Nanobody substitutions against ribosomal protein uS17

The target is uS17, a protein of the small ribosomal subunit, here from a bacterium of the Patescibacteria group. The site in question is made mostly of β-strands and mixes hydrophobic, polar and charged side chains.

Target sequence: MSKVSTAATTEQPKIGGRQFNGTVVSDKNDKTIVVKVESIKQHPKYHKRYTVSRRFKVHDEKNEYHVGDKVVFVECRPLSRDKRWRVSHKI

The binder is a nanobody, which starts without a confidently modelled pose on the target.

Starting sequence: QVQLVESGGGLVQAGDSLRLSCAASGRYAVLYNMAWFRQAPGKEREFVAAINLNDGKTYYADSVRGRFTISKDNAKNTVNLRMNSLKSEDTAIYYCAAIWTIIDYGGEYADEYDYWGQGTQVTVSS

The two are predicted to dock like this:
């Protein structure tokens, strides 16, 4: 079974090691932060633009990032069932 | 700050091809969307092409669809615009634009982009 995520007409392979940037919204748990990533979307019929957000559990080995920090985080091998992201750096 | 530098502009004849490049320097964050806009003398700036750097999806203005190709060069961290079958009406200053907010529909609205290059002149003689 192949997993091909494509809407493109040409070669558009998913590149491993995806990165995101977002804002830390929780630092309550040991070695784990929650980071919010926002997107701008457009309604397909009415063309009104709107913002949606997604939250990621991100590994913070040294507990050095706190609510309000803007960070870049990267995909990594799963550290646990729910955690496949680690913080790269603060912006 | 993100700084964008365009290159590859010049004078060519109708029917020729040209390749523009946009390099981002001083990056502190992941750029999600990059686009090319152009402005001919006396005209409004118009959308040319956009790429979502997260998923690789591309979008084109109708006037360039099938002739221009926007692509990402992962090794050089650049976005390129390959322009084939150039016409005199393609003459313009081409601007690279970027943003680190995800734009999940097309990226054709200039007011959504925070970072802009200085532009590169493309002139197509008949």
């Amino acid at each position: 079974m192949s997993k091909v995520s494509t809407a493109a007409t040409t070669e558009q392979p998913k590149i491993g090691g995806r990165q995101f940037n977002g804002t830390v919204v929780s630092d309550k748990n040991d070695k784990t932060i929650v980071v919010k990533v926002e997107s701008i979307k457009q309604h397909p019929k009415y063309h009104k633009r709107y913002t949606v957000s997604r939250r990621f559990k991100v590994h913070d080995e040294k507990n050095e990032y706190h609510v309000g920090d803007k960070v870049v985080f990267v995909e990594c091998r799963p550290l646990s069932r729910d955690k496949r992201w680690r913080v790269s750096h603060k912006i | 700050q993100v700084q964008l530098v365009e290159s590859g502009g010049g004078l060519v004849q109708a029917g020729d091809s040209l390749r523009l490049s946009c390099a981002a320097s001083g990056r502190y964050a992941v750029l999600y969307n990059m686009a090319w806009f152009r402005q001919a003398p006396g005209k409004e700036r118009e959308f040319v092409a956009a790429i979502n750097l997260n998923d690789g999806k591309t979008y084109y203005a109708d006037s360039v669809r099938g002739r221009f190709t926007i692509s990402k060069d992962n090794a050089k961290n650049t976005v390129n615009l390959r322009m084939n079958s150039l016409k005199s009406e393609d003459t313009a200053i081409y601007y690279c634009a970027a943003i680190w907010t995800i734009i999940d529909y097309g990226g054709e609205y200039a007011d959504e982009y925070d970072y802009w290059g200085q532009g590169t002149q493309v002139t197509v003689s008949s």

All structures and binding effects described here are computed, and none is measured. Each design adds substitutions to the template, the best nanobody so far, and is compared with it. Numbering runs sequentially along each chain and follows no antibody scheme.

1. What does T58H/I102L/Y105V, spanning CDR2 and CDR3, do to the starting nanobody? Result: It underperforms in silico. Neither version settles into a reliable pose, so contacts cannot explain the difference, and no one substitution can be blamed. The starting sequence remains the template.

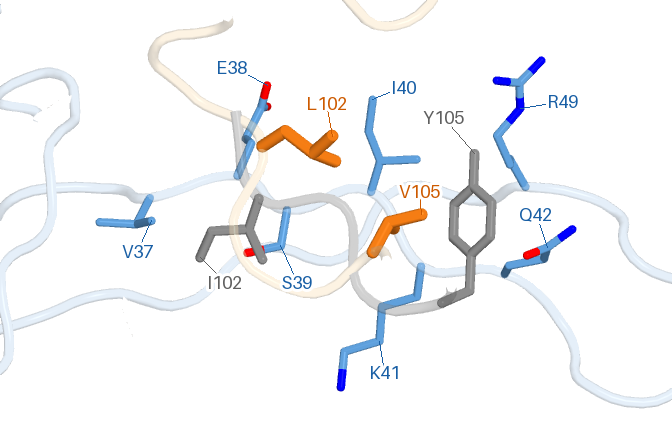
Y105V and I102L near target V37 to Q42 and R49, with old side chains gray, new ones orange and target residues blue, as in all the close-ups. In every panel, a dashed line is a polar contact in that particular model; the text follows the consensus of the predictions, so the two can differ.

2. What happens with W100Y, which puts a smaller aromatic ring in CDR3? Result: Predicted affinity increases. A confident pose emerges, with the backbone of binder Y100 hydrogen bonding to target N21. Since that bond does not use the ring, tyrosine may help indirectly, by letting the loop settle against the target. W100Y is carried forward in the new template.

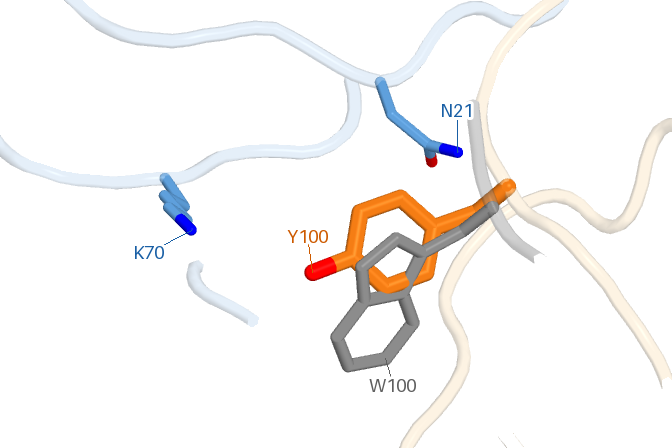
W100Y beside target N21 and K70.

3. How does Y28T/I103V/E112D, shortening side chains in CDR1 and CDR3, fare? Result: Predicted binding is greatly reduced. In the template, binder Y28 rests against target Q12 and P13, and its backbone bonds to H89. Binder I103 grazes target I40, while binder E112 forms a salt bridge with target R49. The variant has no dependable pose. Lost packing or a shorter reach toward R49 could be responsible, but the effects cannot be separated.

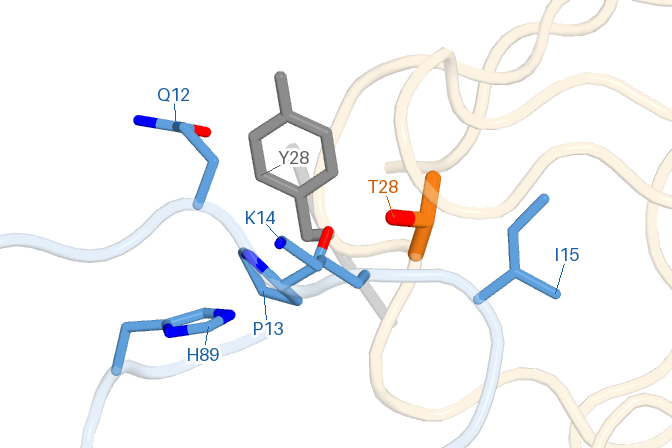
Y28T near target Q12 to I15 and H89, with the variant overlaid on the template's pose.

4. What follows from D104V, exchanging a CDR3 acid for a branched hydrocarbon? Result: It is expected to reduce affinity sharply. Binder D104 pairs backbone to backbone with target I40, lies against K41 and hydrogen bonds through its side chain to the backbone of Q42. With valine, the pose becomes uncertain. This polar spot beside a lysine probably suits a carboxylate much better than a bulky nonpolar group.

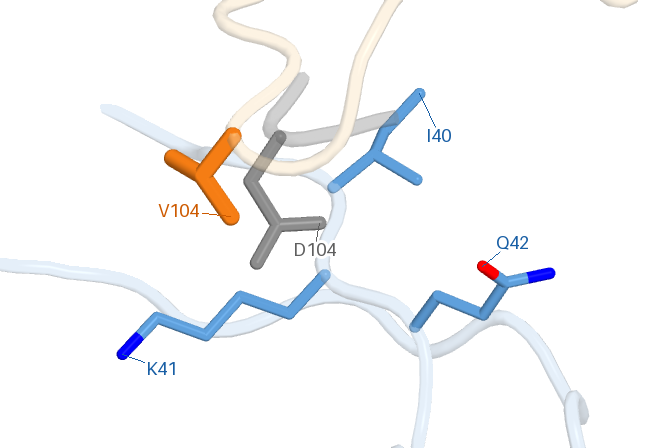
D104V beside target I40, K41 and Q42.

5. What is the effect of Y105N at the next CDR3 position? Result: Predicted affinity decreases steeply. The ring of binder Y105 spreads over target I40, K41, Q42 and R49, whereas the asparagine variant cannot be placed with confidence. Long polar side chains have hydrocarbon stems on which a ring can rest, and a small amide seems a poor replacement in this template.

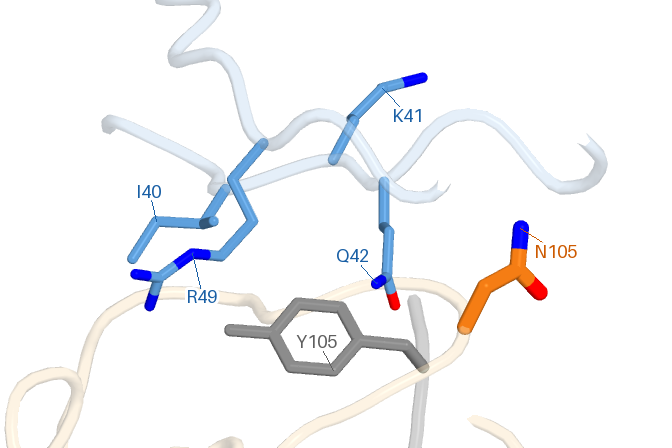
Y105N among target I40, K41, Q42 and R49.

6. How does Y32S/I102Y/D104H, in CDR1 and CDR3, compare with the template? Result: It underperforms badly in silico. Binder Y32 normally contacts target F20 and bonds to the backbone of N21. Binder I102 fits against target F20 and S39 and, like D104, pairs with the I40 backbone. No reliable pose survives. Removing a ring, crowding position 102 or losing the acid could each contribute.

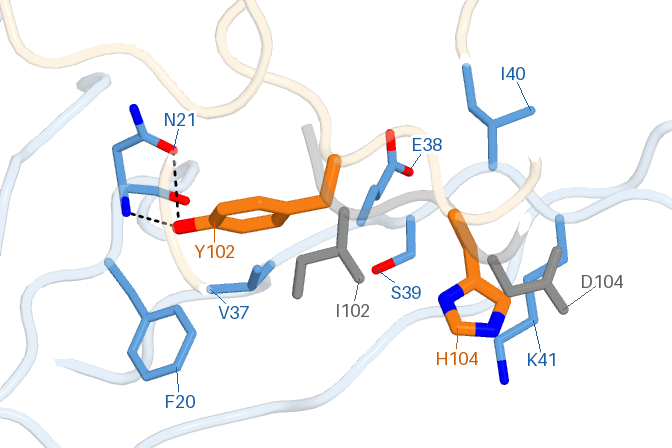
I102Y and D104H near target F20, N21 and V37 to K41.

7. What comes of Y28F/V30I/D104L, which makes CDR1 and CDR3 more hydrophobic? Result: A large drop in affinity is predicted, and the pose is no longer well defined. In the template, binder V30 nestles against target Q19, N21 and V72, where isoleucine needs more room. Y28F removes a hydroxyl near target Q12 and P13, and D104L removes the acid beside target K41. The last echoes design 4, although it is not isolated here.

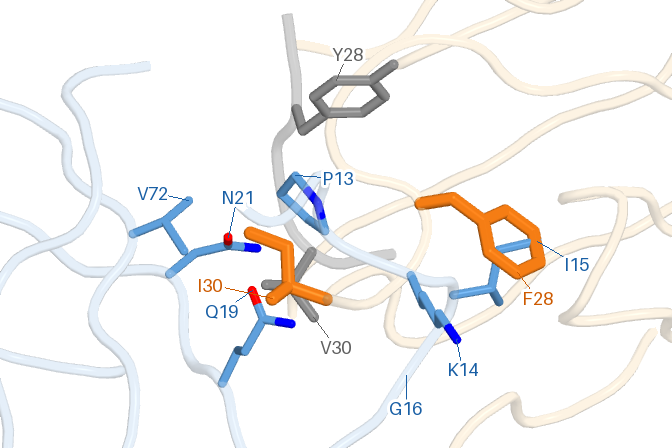
V30I and Y28F near target P13 to G16, Q19, N21 and V72, with the variant overlaid on the template's pose.

8. What does Y100L, an aliphatic replacement in CDR3, do? Result: Predicted binding is essentially unchanged. Leucine keeps the backbone bond to target N21. Elsewhere, binder D104 gains a salt bridge with target K41, and binder T101 and E112 gain packing on target S39 and I40, respectively. However, D104 loses its bonds to the target's I40 and Q42 backbone, and binder Y32 loses its bond to N21. Gains and losses appear to cancel, and the template keeps Y100.

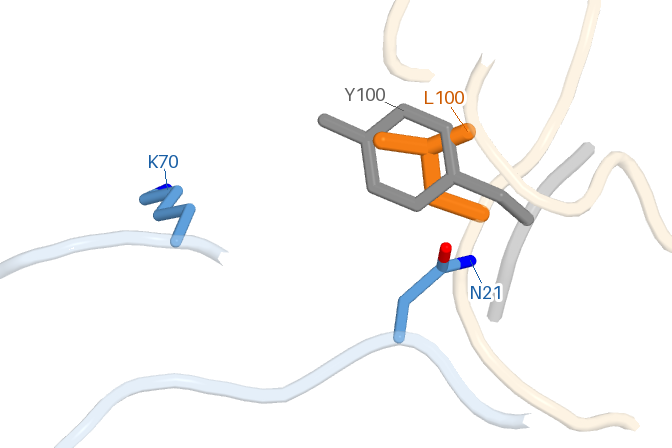
Y100L beside target N21 and K70.

9. How does the nanobody respond to M34W at the end of CDR1? Result: Predicted affinity decreases. Binder M34 only brushes target I15, and tryptophan makes no lasting target contact. The pose moves, with binder D104 trading its bond to the target Q42 backbone for a salt bridge with K41. Position 34 usually points into a nanobody's core, so the large ring may act by disturbing the support beneath the loops.

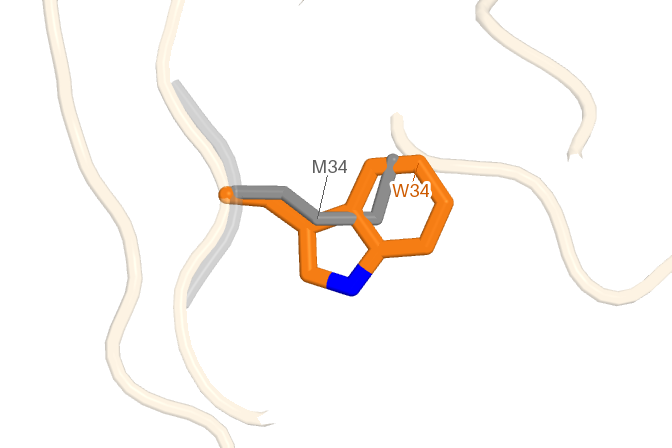
M34W, with the template overlaid on the new pose and no target residue close enough to draw.

10. What happens when CDR3 takes Y109I? Result: The design underperforms in silico. Both side chains lie against target R49, but the pose shifts. A flat ring may suit arginine's guanidinium group better than a branched chain does, though the contacts alone do not explain the decline.

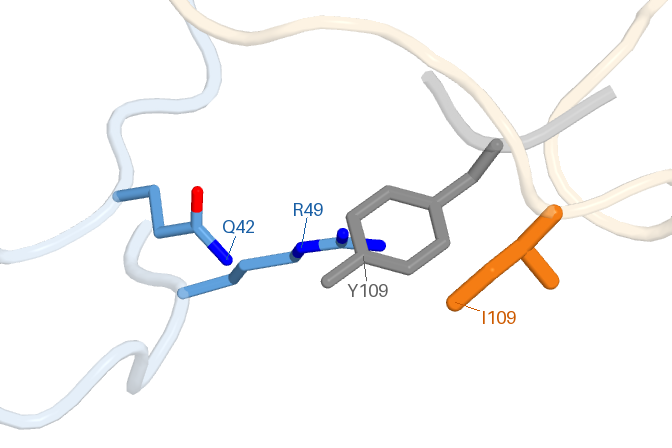
Y109I near target Q42 and R49.

11. What about E112Y, which replaces a CDR3 acid with a ring? Result: Predicted binding is strongly reduced. Binder E112 both packs against target R49 and pairs with its charge. Tyrosine cannot form that salt bridge, and the variant lacks a trustworthy pose. Together with design 3, this suggests that both the charge and the length of glutamate matter.

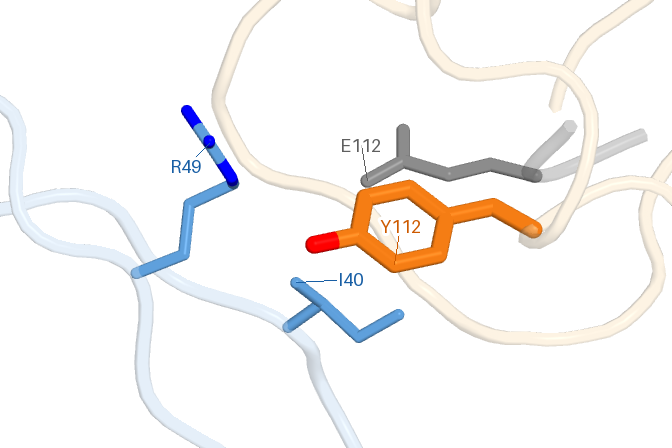
E112Y near target I40 and R49.

12. What is the effect of L53V, a shorter side chain in CDR2? Result: It is expected to reduce affinity substantially. Binder L53 packs against target I15, and with valine the nanobody has no clear placement. Valine may fall short of this hydrophobic partner, or its branching near the backbone may alter the loop.

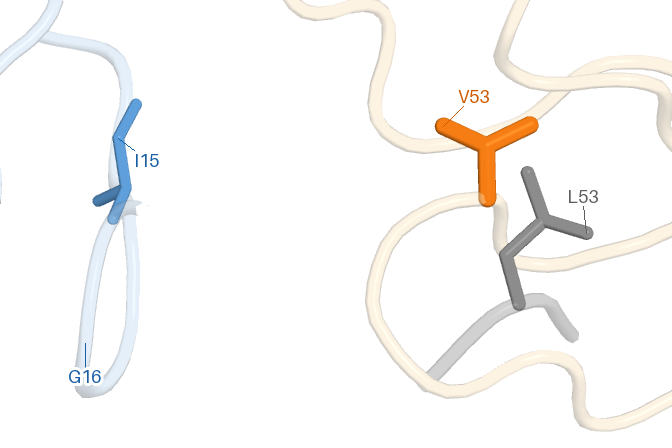
L53V near target I15 and G16.

13. How does Y100I in CDR3 fare? Result: It outperforms the template by a wide margin in silico. The pose shifts, yet position 100 still shows only its backbone bond to target N21. Leucine kept that bond without any benefit, so neither the bond nor hydrophobicity alone accounts for the gain. Isoleucine's branching may favor a useful loop shape. The template now carries I100.

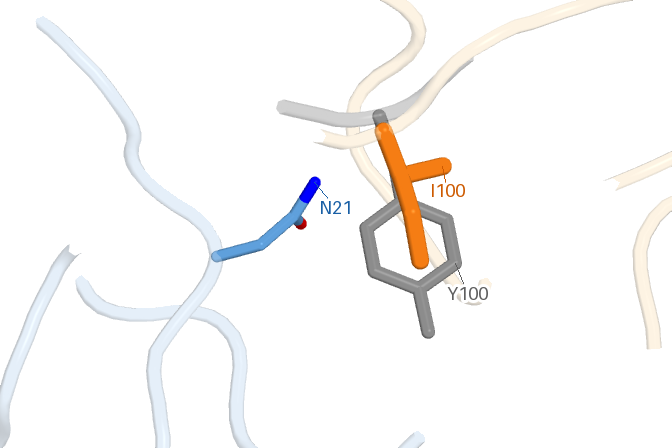
Y100I beside target N21, with the previous template overlaid on the new pose.

14. What does T101R, a long, positively charged side chain in CDR3, do? Result: Predicted affinity decreases. Arginine packs against target I40, as threonine does, but the pose changes. Binder Y28 gains packing on target H89, and binder D104 gains a salt bridge with K41. Meanwhile, binder V30 leaves target V72, and binder Y32 loses its bond to the N21 backbone. In this loop, arginine seems to cost CDR1 contacts without finding a new partner of its own.

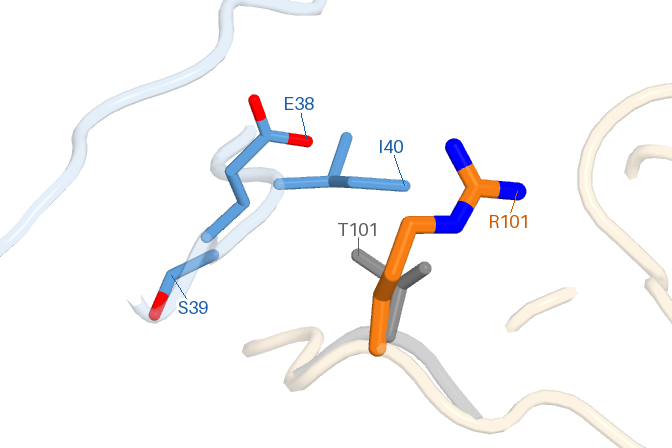
T101R near target E38, S39 and I40.

15. What follows from I99P/I100W/T101R, at adjacent CDR3 positions? Result: Predicted binding is improved. Binder P99 lightly touches target N21, where I99 had no stable contact. Binder W100 keeps the backbone bond to N21 and lays its ring against target N21, G22, K70 and I91. Binder R101 now contacts target E38 as well as I40 and hydrogen bonds to T51. In the shifted pose, binder V30 and Y32 gain packing on target F20, and binder R27 exchanges a bond with H89 for one with the K90 backbone. Binder D104 loses its packing on target K41 and its bond to Q42.

W100 was in the starting sequence, and T101R alone was unfavorable, so context evidently matters. Proline may shape the loop so that both large side chains fit, but I99P is never tested alone. All three substitutions enter the template.

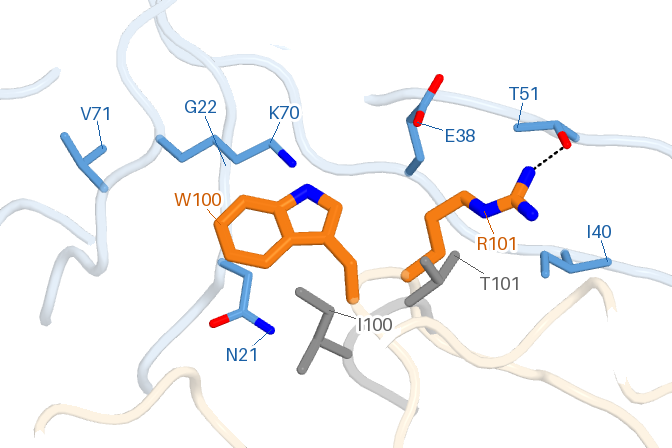
I100W and T101R near target N21, G22, E38, I40, T51 and K70.

16. How does Y32R/I103V/D104G, in CDR1 and CDR3, compare? Result: It is expected to reduce affinity. Binder R32 stays against target F20 but bonds to the backbone of Q19 instead of N21. Binder V103 skims target I40, as I103 does. Binder G104 retains backbone pairing with I40 but cannot form the salt bridge with K41. Binder R27 also loses its bond to target K90, and binder E112 its packing on R49. The missing acid is one plausible cause among several, and the template stands.

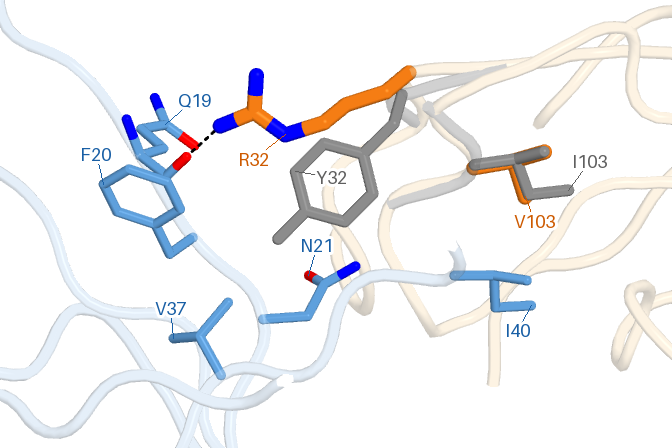
Y32R and I103V near target Q19, F20, N21, V37 and I40.

17. What comes of V30N/Y105V/D111R, across CDR1 and CDR3? Result: Predicted affinity stays about level. Binder N30 gives up packing on target F20, N21 and V72, but keeps its backbone bond to N21 and adds a bond to the Q19 backbone. Binder V105 replaces the ring's broad packing with a backbone bond to target R49, while binder R111 loses the salt bridge that D111 makes there. Binder D104 regains packing on target K41, and R27 and E112 suffer the same losses as in design 16. The new contacts may offset the lost ones, but none of the substitutions is adopted.

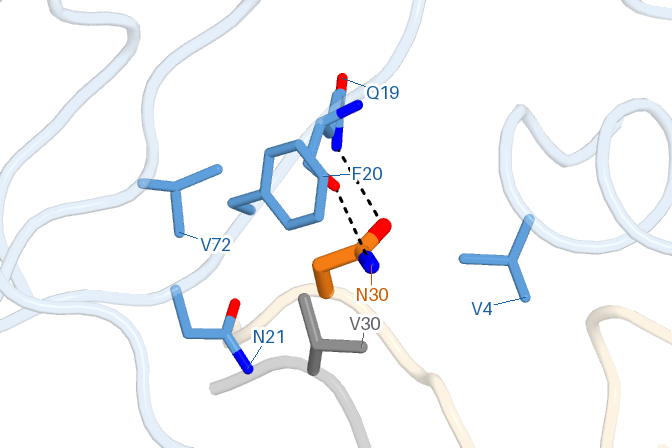
V30N near target V4, Q19, F20, N21 and V72.

The best nanobody overall is design 15, with a confidently modelled interface and far better predicted binding than the start. Position 100 has passed through tyrosine and isoleucine and back to tryptophan, so the only net changes are I99P and T101R.

Final sequence: QVQLVESGGGLVQAGDSLRLSCAASGRYAVLYNMAWFRQAPGKEREFVAAINLNDGKTYYADSVRGRFTISKDNAKNTVNLRMNSLKSEDTAIYYCAAPWRIIDYGGEYADEYDYWGQGTQVTVSS

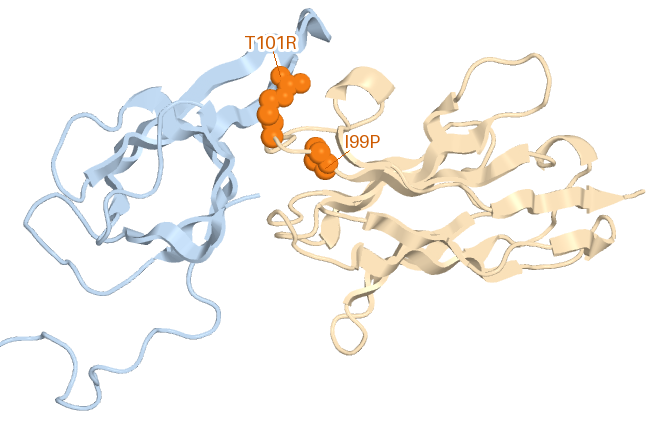
The final complex, with the target pale blue, the binder pale orange and side chains that differ from the start shown as orange spheres.

The predictions favor a binder that pairs with the target's strand backbone and covers the neighboring side chains. Binder I102 and D104 supply that pairing along target E38 to I40, while binder V30, Y32 and W100 hydrogen bond around target N21. Binder R27 and Y28 hold the region of target H89 and K90. Target F20 is covered by hydrophobic or aromatic side chains at binder positions 30, 32 and 102. At position 100, isoleucine is favored between I99 and T101, while tryptophan does well between P99 and R101.

The target's positive charges favor acids on the binder: aspartate at 104 for K41 and glutamate at 112 for R49. Binder Y109, Y105 and D111 also meet R49, although the last two can be replaced together with V30N at little predicted cost. The predictions argue against bulky nonpolar residues at 104, asparagine at 105, isoleucine at 109, tyrosine at 112, valine at 53, tryptophan at 34 and arginine at 101 without its accompanying loop changes.